Fitting a helical minibinder to the UPF0225 protein FO059_15815

How can a few helices satisfy a surface that mixes oily aromatic rings, charged side chains and loops with exposed backbone? Burying nonpolar surface is generally favorable, but every polar group pulled away from water needs a new partner. That is the problem posed by this site on FO059_15815, a UPF0225 protein from Actinomycetota.

The target sequence: MDDQSPLDASAPCPCGFGPAYGECCGRFLGAAGGEPTAAPTAEKLMRSRYTAFVAGDAGHLLRTWHPDTRPRSLTLDPEVQWTRLTVLATTGGGLLEQTGTVEFVAQYRTRGPDGSLQRGRQHEHSRFVRVGGEWVYLDAEPSAS

The starting binder, 74 residues long: SPLLERLLREVARDAYRLALRVARRLLARGEVSSVEELREEVLRRVLRRLMPNYGWMAHGVMDEIVERVVREVA

This is the structural model for those sequences.
């Protein structure tokens, strides 16, 4: 049984940028049967990767991971329900640039052992670079805790 | 690069230490009934603890670390 339904192209994009999924991150994940296009900026790539986590699309995540930091395999936890993405800041990452950063918070819910809903958040300052002309995720500064 | 390698080792070390502790606790308390259930539960608990601070880098190390830990304790 496959619980990963395709995202509805006419629904709001999970990334929260504004347009419907098909006109937003769907262009980069290949919504509506088209060939996916390369994200033109680091921020758009980052938003597409968040949306890939929402959709369970490990293929998109692996394709957009820098070869030096890419895991050999990626298991996504389907019990993590992503609920909101907030982009806090960017540096570089534009159309003519070769590097960039995006600071963001991704909020989520999980179900605890007792069945209660538990909320969490992931705060990341991510670095992006071009490989072969396309934006990919390189790494992030750890939030030392 | 040397800095990137150090960051990946730090995340992997933290993931490994936590995964081992979680796996041993699950086994000691009888909270899992199969190796596959152990693998799934260790991955979920460790990832949830590391995601807030390590983000996608935590996701990047999890499969390898969990496989290693499960092999060691099971």
């Amino acid at each position: 049984m496959d619980d990963q339904s395709p995202l509805d192209a006419s629904a709001p994009c999970p990334c929260g940028f504004g347009p419907a999924y098909g006109e937003c991150c769907g262009r980069f994940l290949g919504a509506a049967g088209g060939e996916p296009t390369a994200a033109p900026t680091a921020e758009k790539l980052m938003r597409s990767r968040y949306t890939a986590f929402v959709a369970g699309d490990a293929g998109h995540l692996l394709r957009t991971w820098h070869p030096d930091t890419r895991p050999r395999s990626l298991t996504l936890d389907p019990e993590v329900q992503w609920t909101r993405l907030t982009v806090l800041a960017t540096t570089g990452g534009g159309l003519l640039e070769q590097t960039g950063t995006v600071e963001f918070v991704a909020q989520y819910r999980t179900r605890g052992p007792d069945g209660s809903l538990q909320r969490g958040r992931q705060h990341e300052h991510s670095r992006f670079v071009r490989v072969g002309g396309e934006w990919v995720y390189l790494d992030a500064e750890p939030s030392a805790s | 690069s040397p800095l990137l390698e150090r960051l990946l080792r730090e995340v992997a070390r933290d993931a490994y230490r936590l995964a081992l502790r979680v796996a041993r606790r699950l086994l000691a308390r009888g909270e899992v009934s199969s190796v596959e259930e152990l693998r799934e539960e260790v991955l979920r608990r460790v990832l949830r603890r590391l995601m807030p601070n390590y983000g996608w880098m935590a996701h990047g190390v999890m499969d390898e670390i969990v496989e290693r830990v499960v092999r060691e304790v099971a």

None of these binders has been made or tested, so every structure and binding effect here is a prediction. Each step makes one or two substitutions in the binder and is compared with the best design so far.

1. What happens when N53->H and D63->L are made together? Binder N53 only grazes target P142 and S143, while D63, on helix 3, hydrogen-bonds to target S73 and T75. Predicted affinity falls sharply, and the variant cannot be placed reliably on the target. Leucine's inability to make those bonds is a plausible cause, though the two substitutions are not separated.

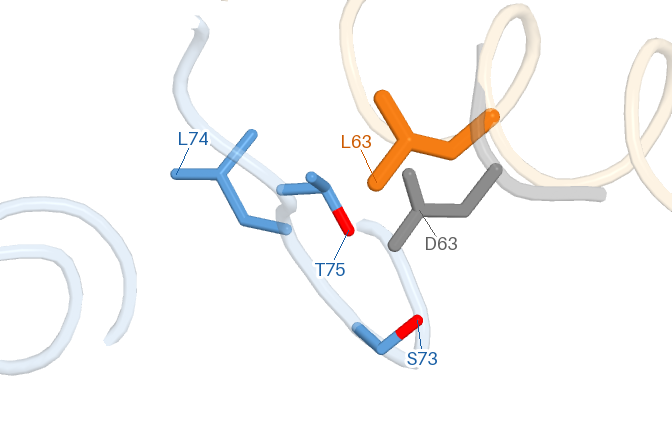
D63->L near target S73, L74 and T75, laid onto the earlier design's pose, with the old side chain gray, the new one orange and target residues blue. Throughout, dashed lines are the polar contacts of just the one model drawn; the discussion ignores those that don't recur across predictions.

2. How does the binder fare with R44->A and D63->E? Its R44, on helix 2, forms a salt bridge with target D77 and touches E79, while its D63 holds the target's S73 to T75 loop. Predicted affinity falls steeply, leaving no dependable binding position. Alanine removes a charge and glutamate moves one farther out, so either could be responsible.

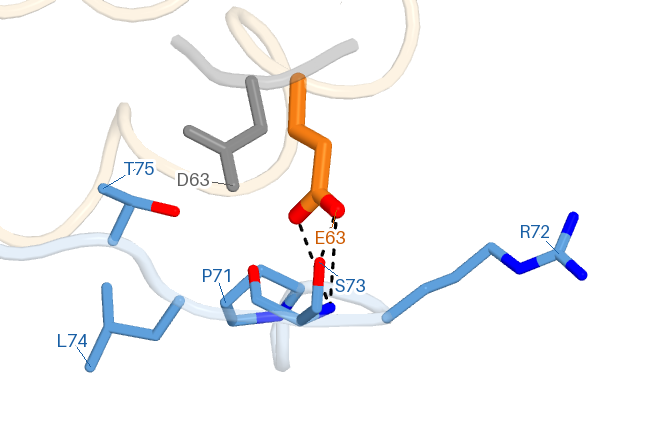
D63->E beside the target loop from P71 to T75.

3. What does R48->K do? Binder R48 pairs with target D77 and rests against T110. The result is a large fall in predicted affinity, with no trustworthy model of the complex. Since lysine keeps the charge, arginine's longer reach and broad hydrogen-bonding tip probably matter.

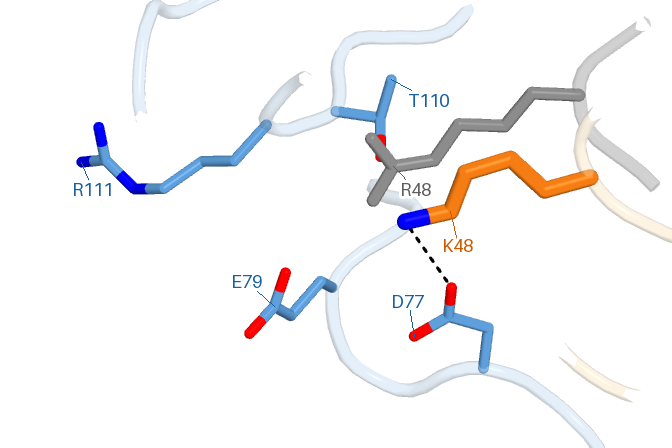
R48->K with target D77, E79, T110 and R111.

4. And H59->K, on helix 3? The binder's histidine lies against target F53. Predicted affinity drops a long way, and the binder's placement becomes uncertain. A flat ring likely suits this aromatic neighbor better than a flexible chain whose charge prefers water.

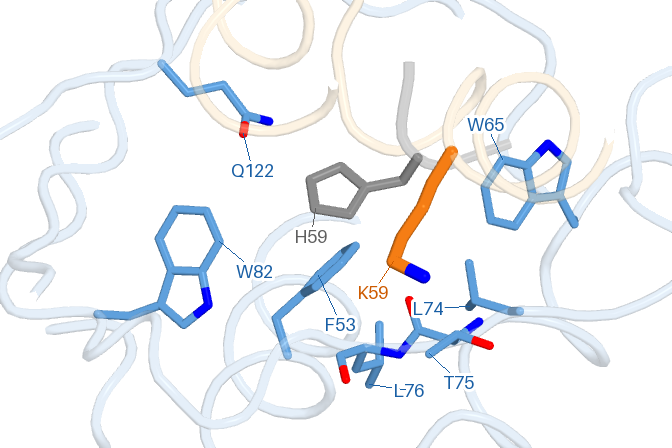
H59->K laid onto the earlier design's pose, near target F53, W65, W82 and Q122.

5. What is the effect of R44->I alone? This replaces the binder arginine that meets target D77 and E79. Predicted affinity falls heavily, and no clear arrangement of the complex emerges. Isoleucine, like the alanine in step 2, offers those acids no partner, which suggests that the salt bridge is important.

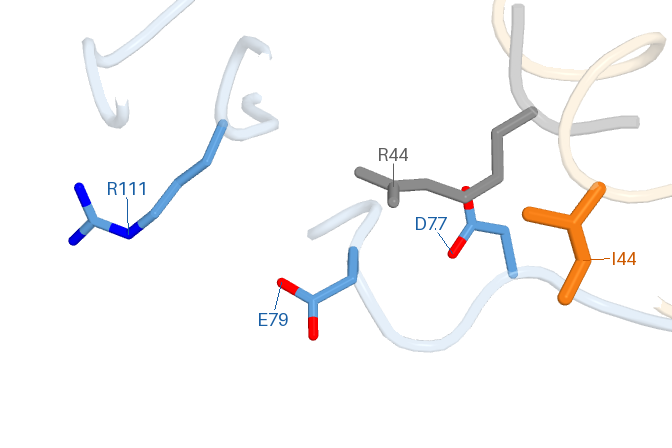
R44->I near target D77, E79 and R111.

6. What follows from W56->M? Binder W56 nestles among target M46, R49, F53, F104, E124 and Y137, and its backbone hydrogen-bonds to E124. The fall in predicted affinity is large, and the new contacts cannot be read with confidence. Methionine is hydrophobic too, but probably too slender to fill the space of tryptophan's double ring.

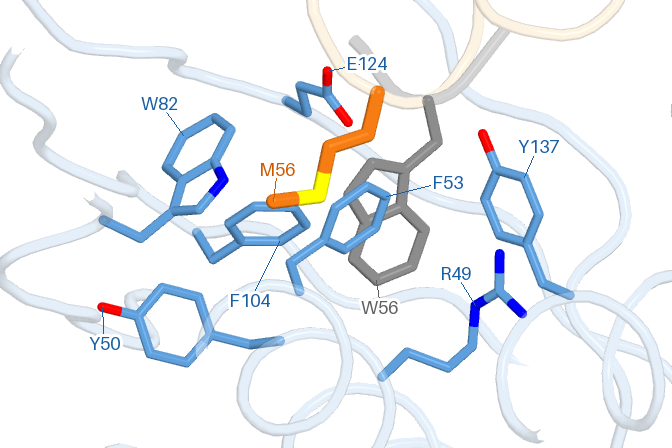
W56->M among target R49, F53, F104, E124 and Y137.

7. How do L43->H and G60->K work as a pair? Binder L43 touches target T75, and G60 sits at the fringe of target W65 and P71. Predicted affinity is essentially unchanged. The histidine still meets T75, and the lysine reaches target T69 and bonds to the backbone of R70. Meanwhile binder D63 loses its bond to the target's T75 backbone, so gains and losses may cancel. Neither substitution is kept.

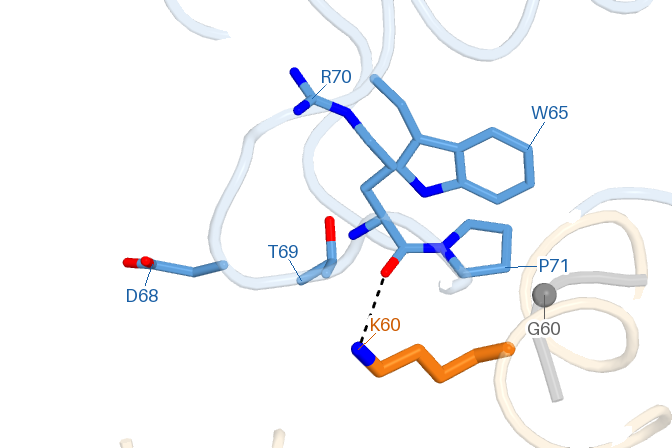
G60->K near target W65, T69, R70 and P71.

8. What about D63->S by itself? The binder's aspartate bonds to the side chains of target S73 and T75 and to the T75 backbone. Predicted affinity falls far below that of the starting design, with no reliable bound structure. Serine is polar but shorter and uncharged, and likely cannot serve all those partners at once.

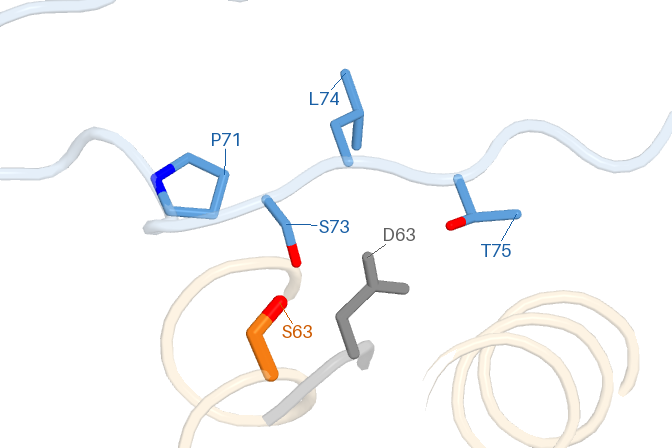
D63->S beside target P71, S73, L74 and T75.

9. What does L7->R change on helix 1? Binder L7 leans on target P142. Predicted affinity rises strongly, making this the best design so far. The arginine forms salt bridges with target D139 and E141. Pairing with acids that leucine cannot satisfy apparently outweighs repulsion from nearby target R127.

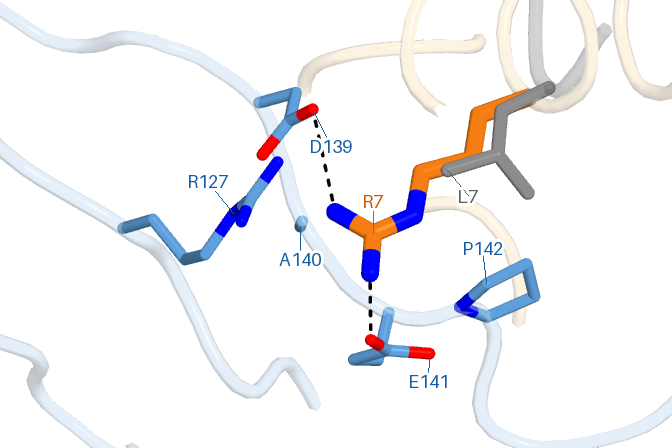
L7->R with target R127, D139, E141 and P142.

10. With R7 in place, what comes of L43->H and N53->K? Binder L43 contacts target T75, while N53 only brushes target H123, P142 and S143. Predicted affinity rises, and both substitutions carry forward. The histidine hydrogen-bonds to the T75 backbone, the lysine finds no lasting partner, and binder P52 loses its backbone bond to target H123. The new bond or extra positive charge near an acidic target may help, but neither substitution can be credited alone.

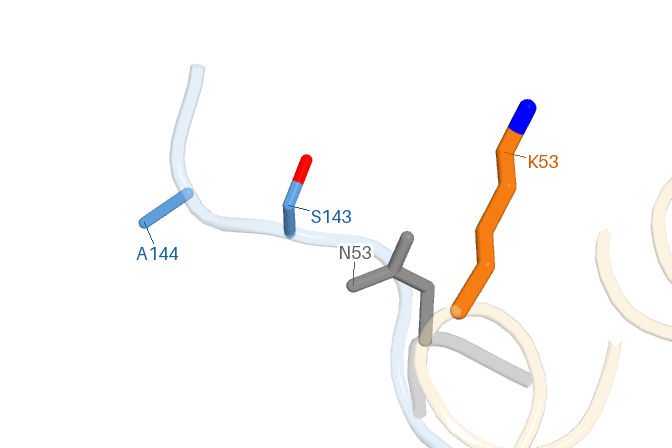
N53->K near target S143 and A144.

11. How does the interface respond to M51->Y? Binder M51 fits among target V80, W82, Y108 and Q122. Predicted affinity falls sharply. Of these neighbors, tyrosine retains only W82 and Y108, and binder W56 loses its packing against target E124 and Y137. The rigid ring seems to fit less well than flexible methionine, perhaps shifting the tryptophan too.

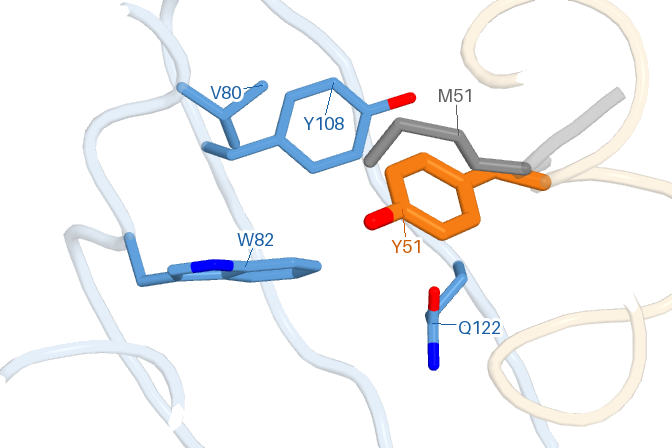
M51->Y among target V80, W82, Y108 and Q122.

12. What if G60->W accompanies D63->S? Binder G60 skims target W65, P71 and L74, while D63 bonds to side chains and backbone along the target's S73 to T75 loop. There is a steep drop in predicted affinity. Tryptophan reaches target T69, but serine keeps only the bond to S73, and binder H59 loses target W82 and Q122. Step 8 suggests that serine could account for the fall, leaving tryptophan's own effect unknown.

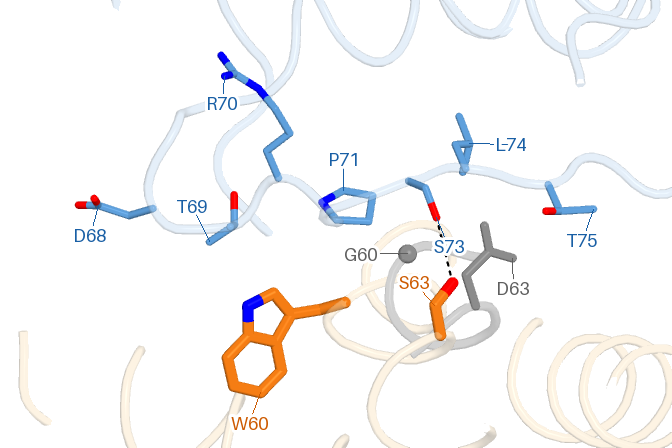
G60->W and D63->S with target T69, P71, S73 and T75.

13. Where do H59->Y and G60->A lead? Binder H59 now touches target F53 and W82 and hydrogen-bonds to Q122, while binder G60 makes only glancing contacts. Predicted affinity ends up far lower. Tyrosine keeps F53 but trades the other partners for target L74 and L76, and alanine adds little contact. Histidine's compact, polar ring may be the better match, although the alanine could share the blame.

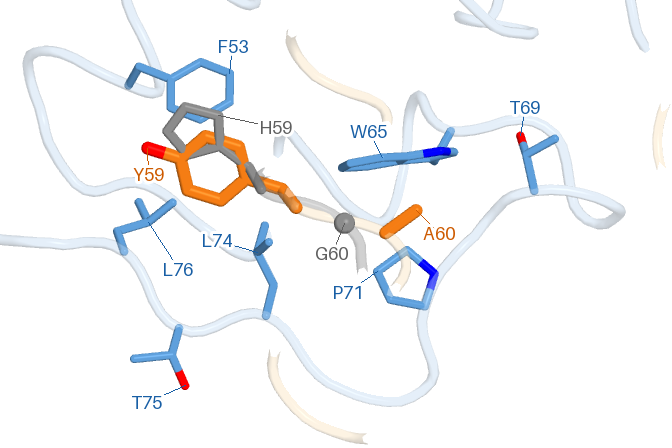
H59->Y and G60->A near target F53, W65, L74 and L76.

14. What do R48->G and P52->S do to helix 2? Binder R48 bridges target D77 and E79 and bonds to the R111 backbone, whereas P52 lightly meets target Y108, R121 and H123. Predicted affinity falls. Both new residues make only faint contact, and binder R45 picks up target P113. Losing the arginine's network is the likely cause, in line with step 3, though the contacts do not explain why this fall is milder.

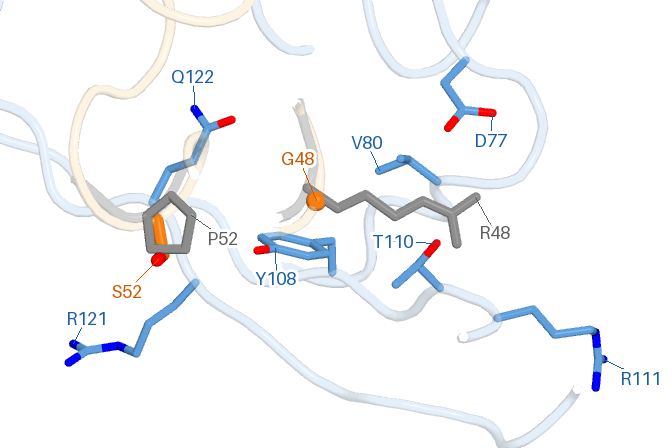
R48->G and P52->S with target D77, Y108, R111 and R121.

15. What results from L4->A? Binder L4 sits against target T69, L138 and D139. Predicted affinity rises, and the substitution is kept. Alanine still touches L138 and D139, binder S1 and L3 now reach target R127, and binder R7 adds packing against target D139. A smaller side chain may let helix 1 settle closer.

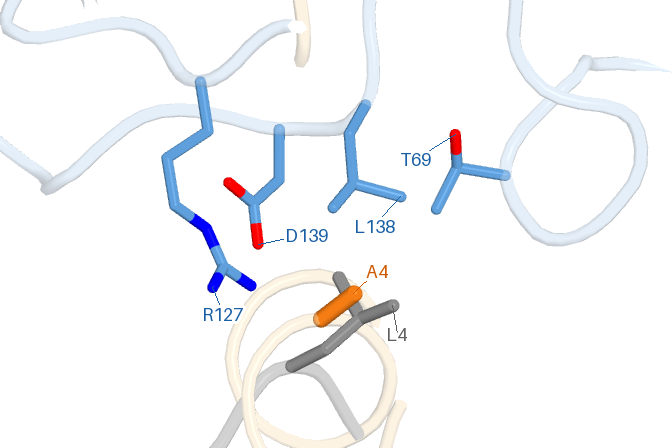
L4->A near target T69, R127, L138 and D139.

16. One helical turn along, what does L8->T bring? Binder L8 has only marginal contact with target D68 and T69. Predicted affinity holds about level, so leucine stays. Threonine remains at the edge of T69, and binder S1 loses its bond to target R127, suggesting that neither contact contributes much.

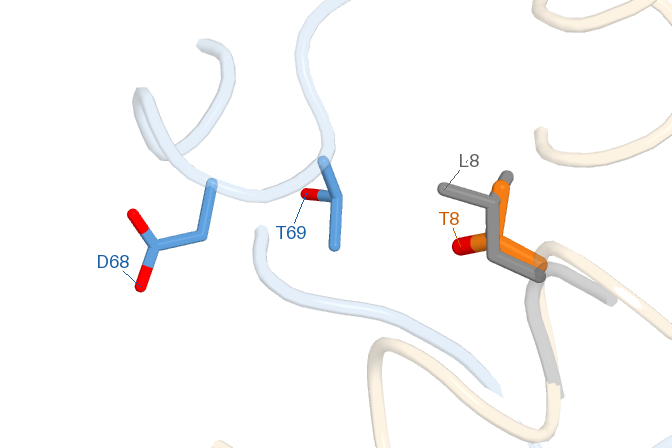
L8->T beside target D68 and T69.

17. How does M57->W play out? Binder M57 lies against target D139 and A140. Predicted affinity falls by a wide margin. Tryptophan gains target T69 and a hydrogen bond to Y137 but leaves A140, while binder L3 and A4 lose target R127 and L138, respectively. Its bulk may push helix 1 out of position.

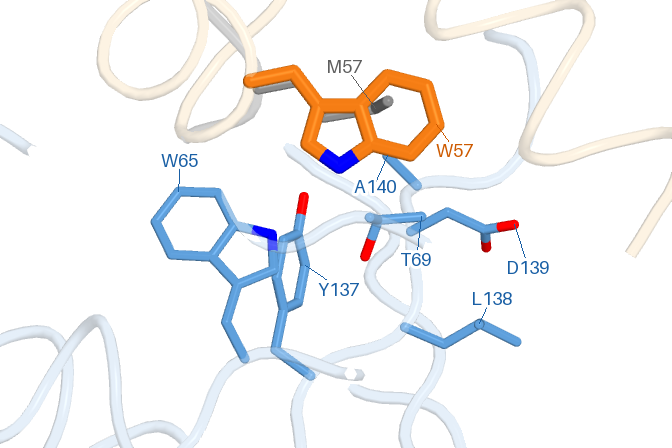
M57->W among target T69, Y137, D139 and A140.

The best design overall comes from step 15. It carries L4->A, L7->R, L43->H and N53->K, with a confidently modelled interface and a predicted affinity far above that of the starting design.

Its sequence: SPLAERRLREVARDAYRLALRVARRLLARGEVSSVEELREEVHRRVLRRLMPKYGWMAHGVMDEIVERVVREVA

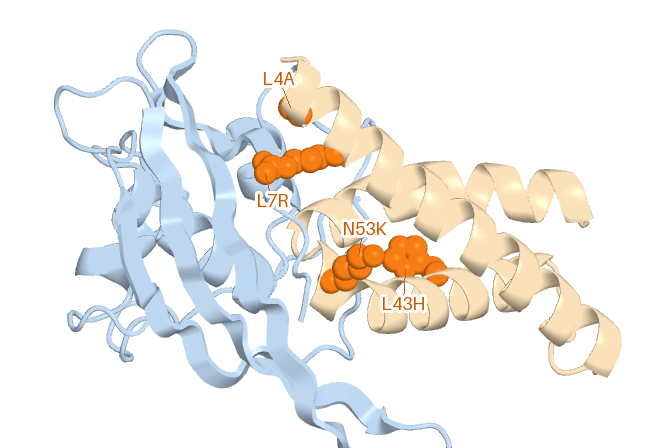
The final complex, with the target pale blue, the binder pale orange and side chains that differ from the start as orange spheres.

The predictions favor a snug hydrophobic center with well-matched polar groups around it. At the center, binder W56 supplies a large ring for the pocket lined by target F53, F104 and Y137. Flexible methionines suit binder positions 51 and 57, and a histidine at 59 both meets target aromatics and bonds to Q122.

Around that center, they favor binder arginines at 44 and 48 for target D77 and E79, another at 7 for the target's D139 and E141 patch, and an aspartate at 63 for the target's S73 to T75 loop. A small side chain suits binder position 4. Binder H43 and K53 are supported only as a pair.

The changes to avoid, by these predictions, are shrinking the binder's W56, putting bulky aromatics at 51 or 57, placing lysine at 59, and removing the charge at 44 or 63. Even a swap that keeps the charge deserves caution, as lysine at 48 shows.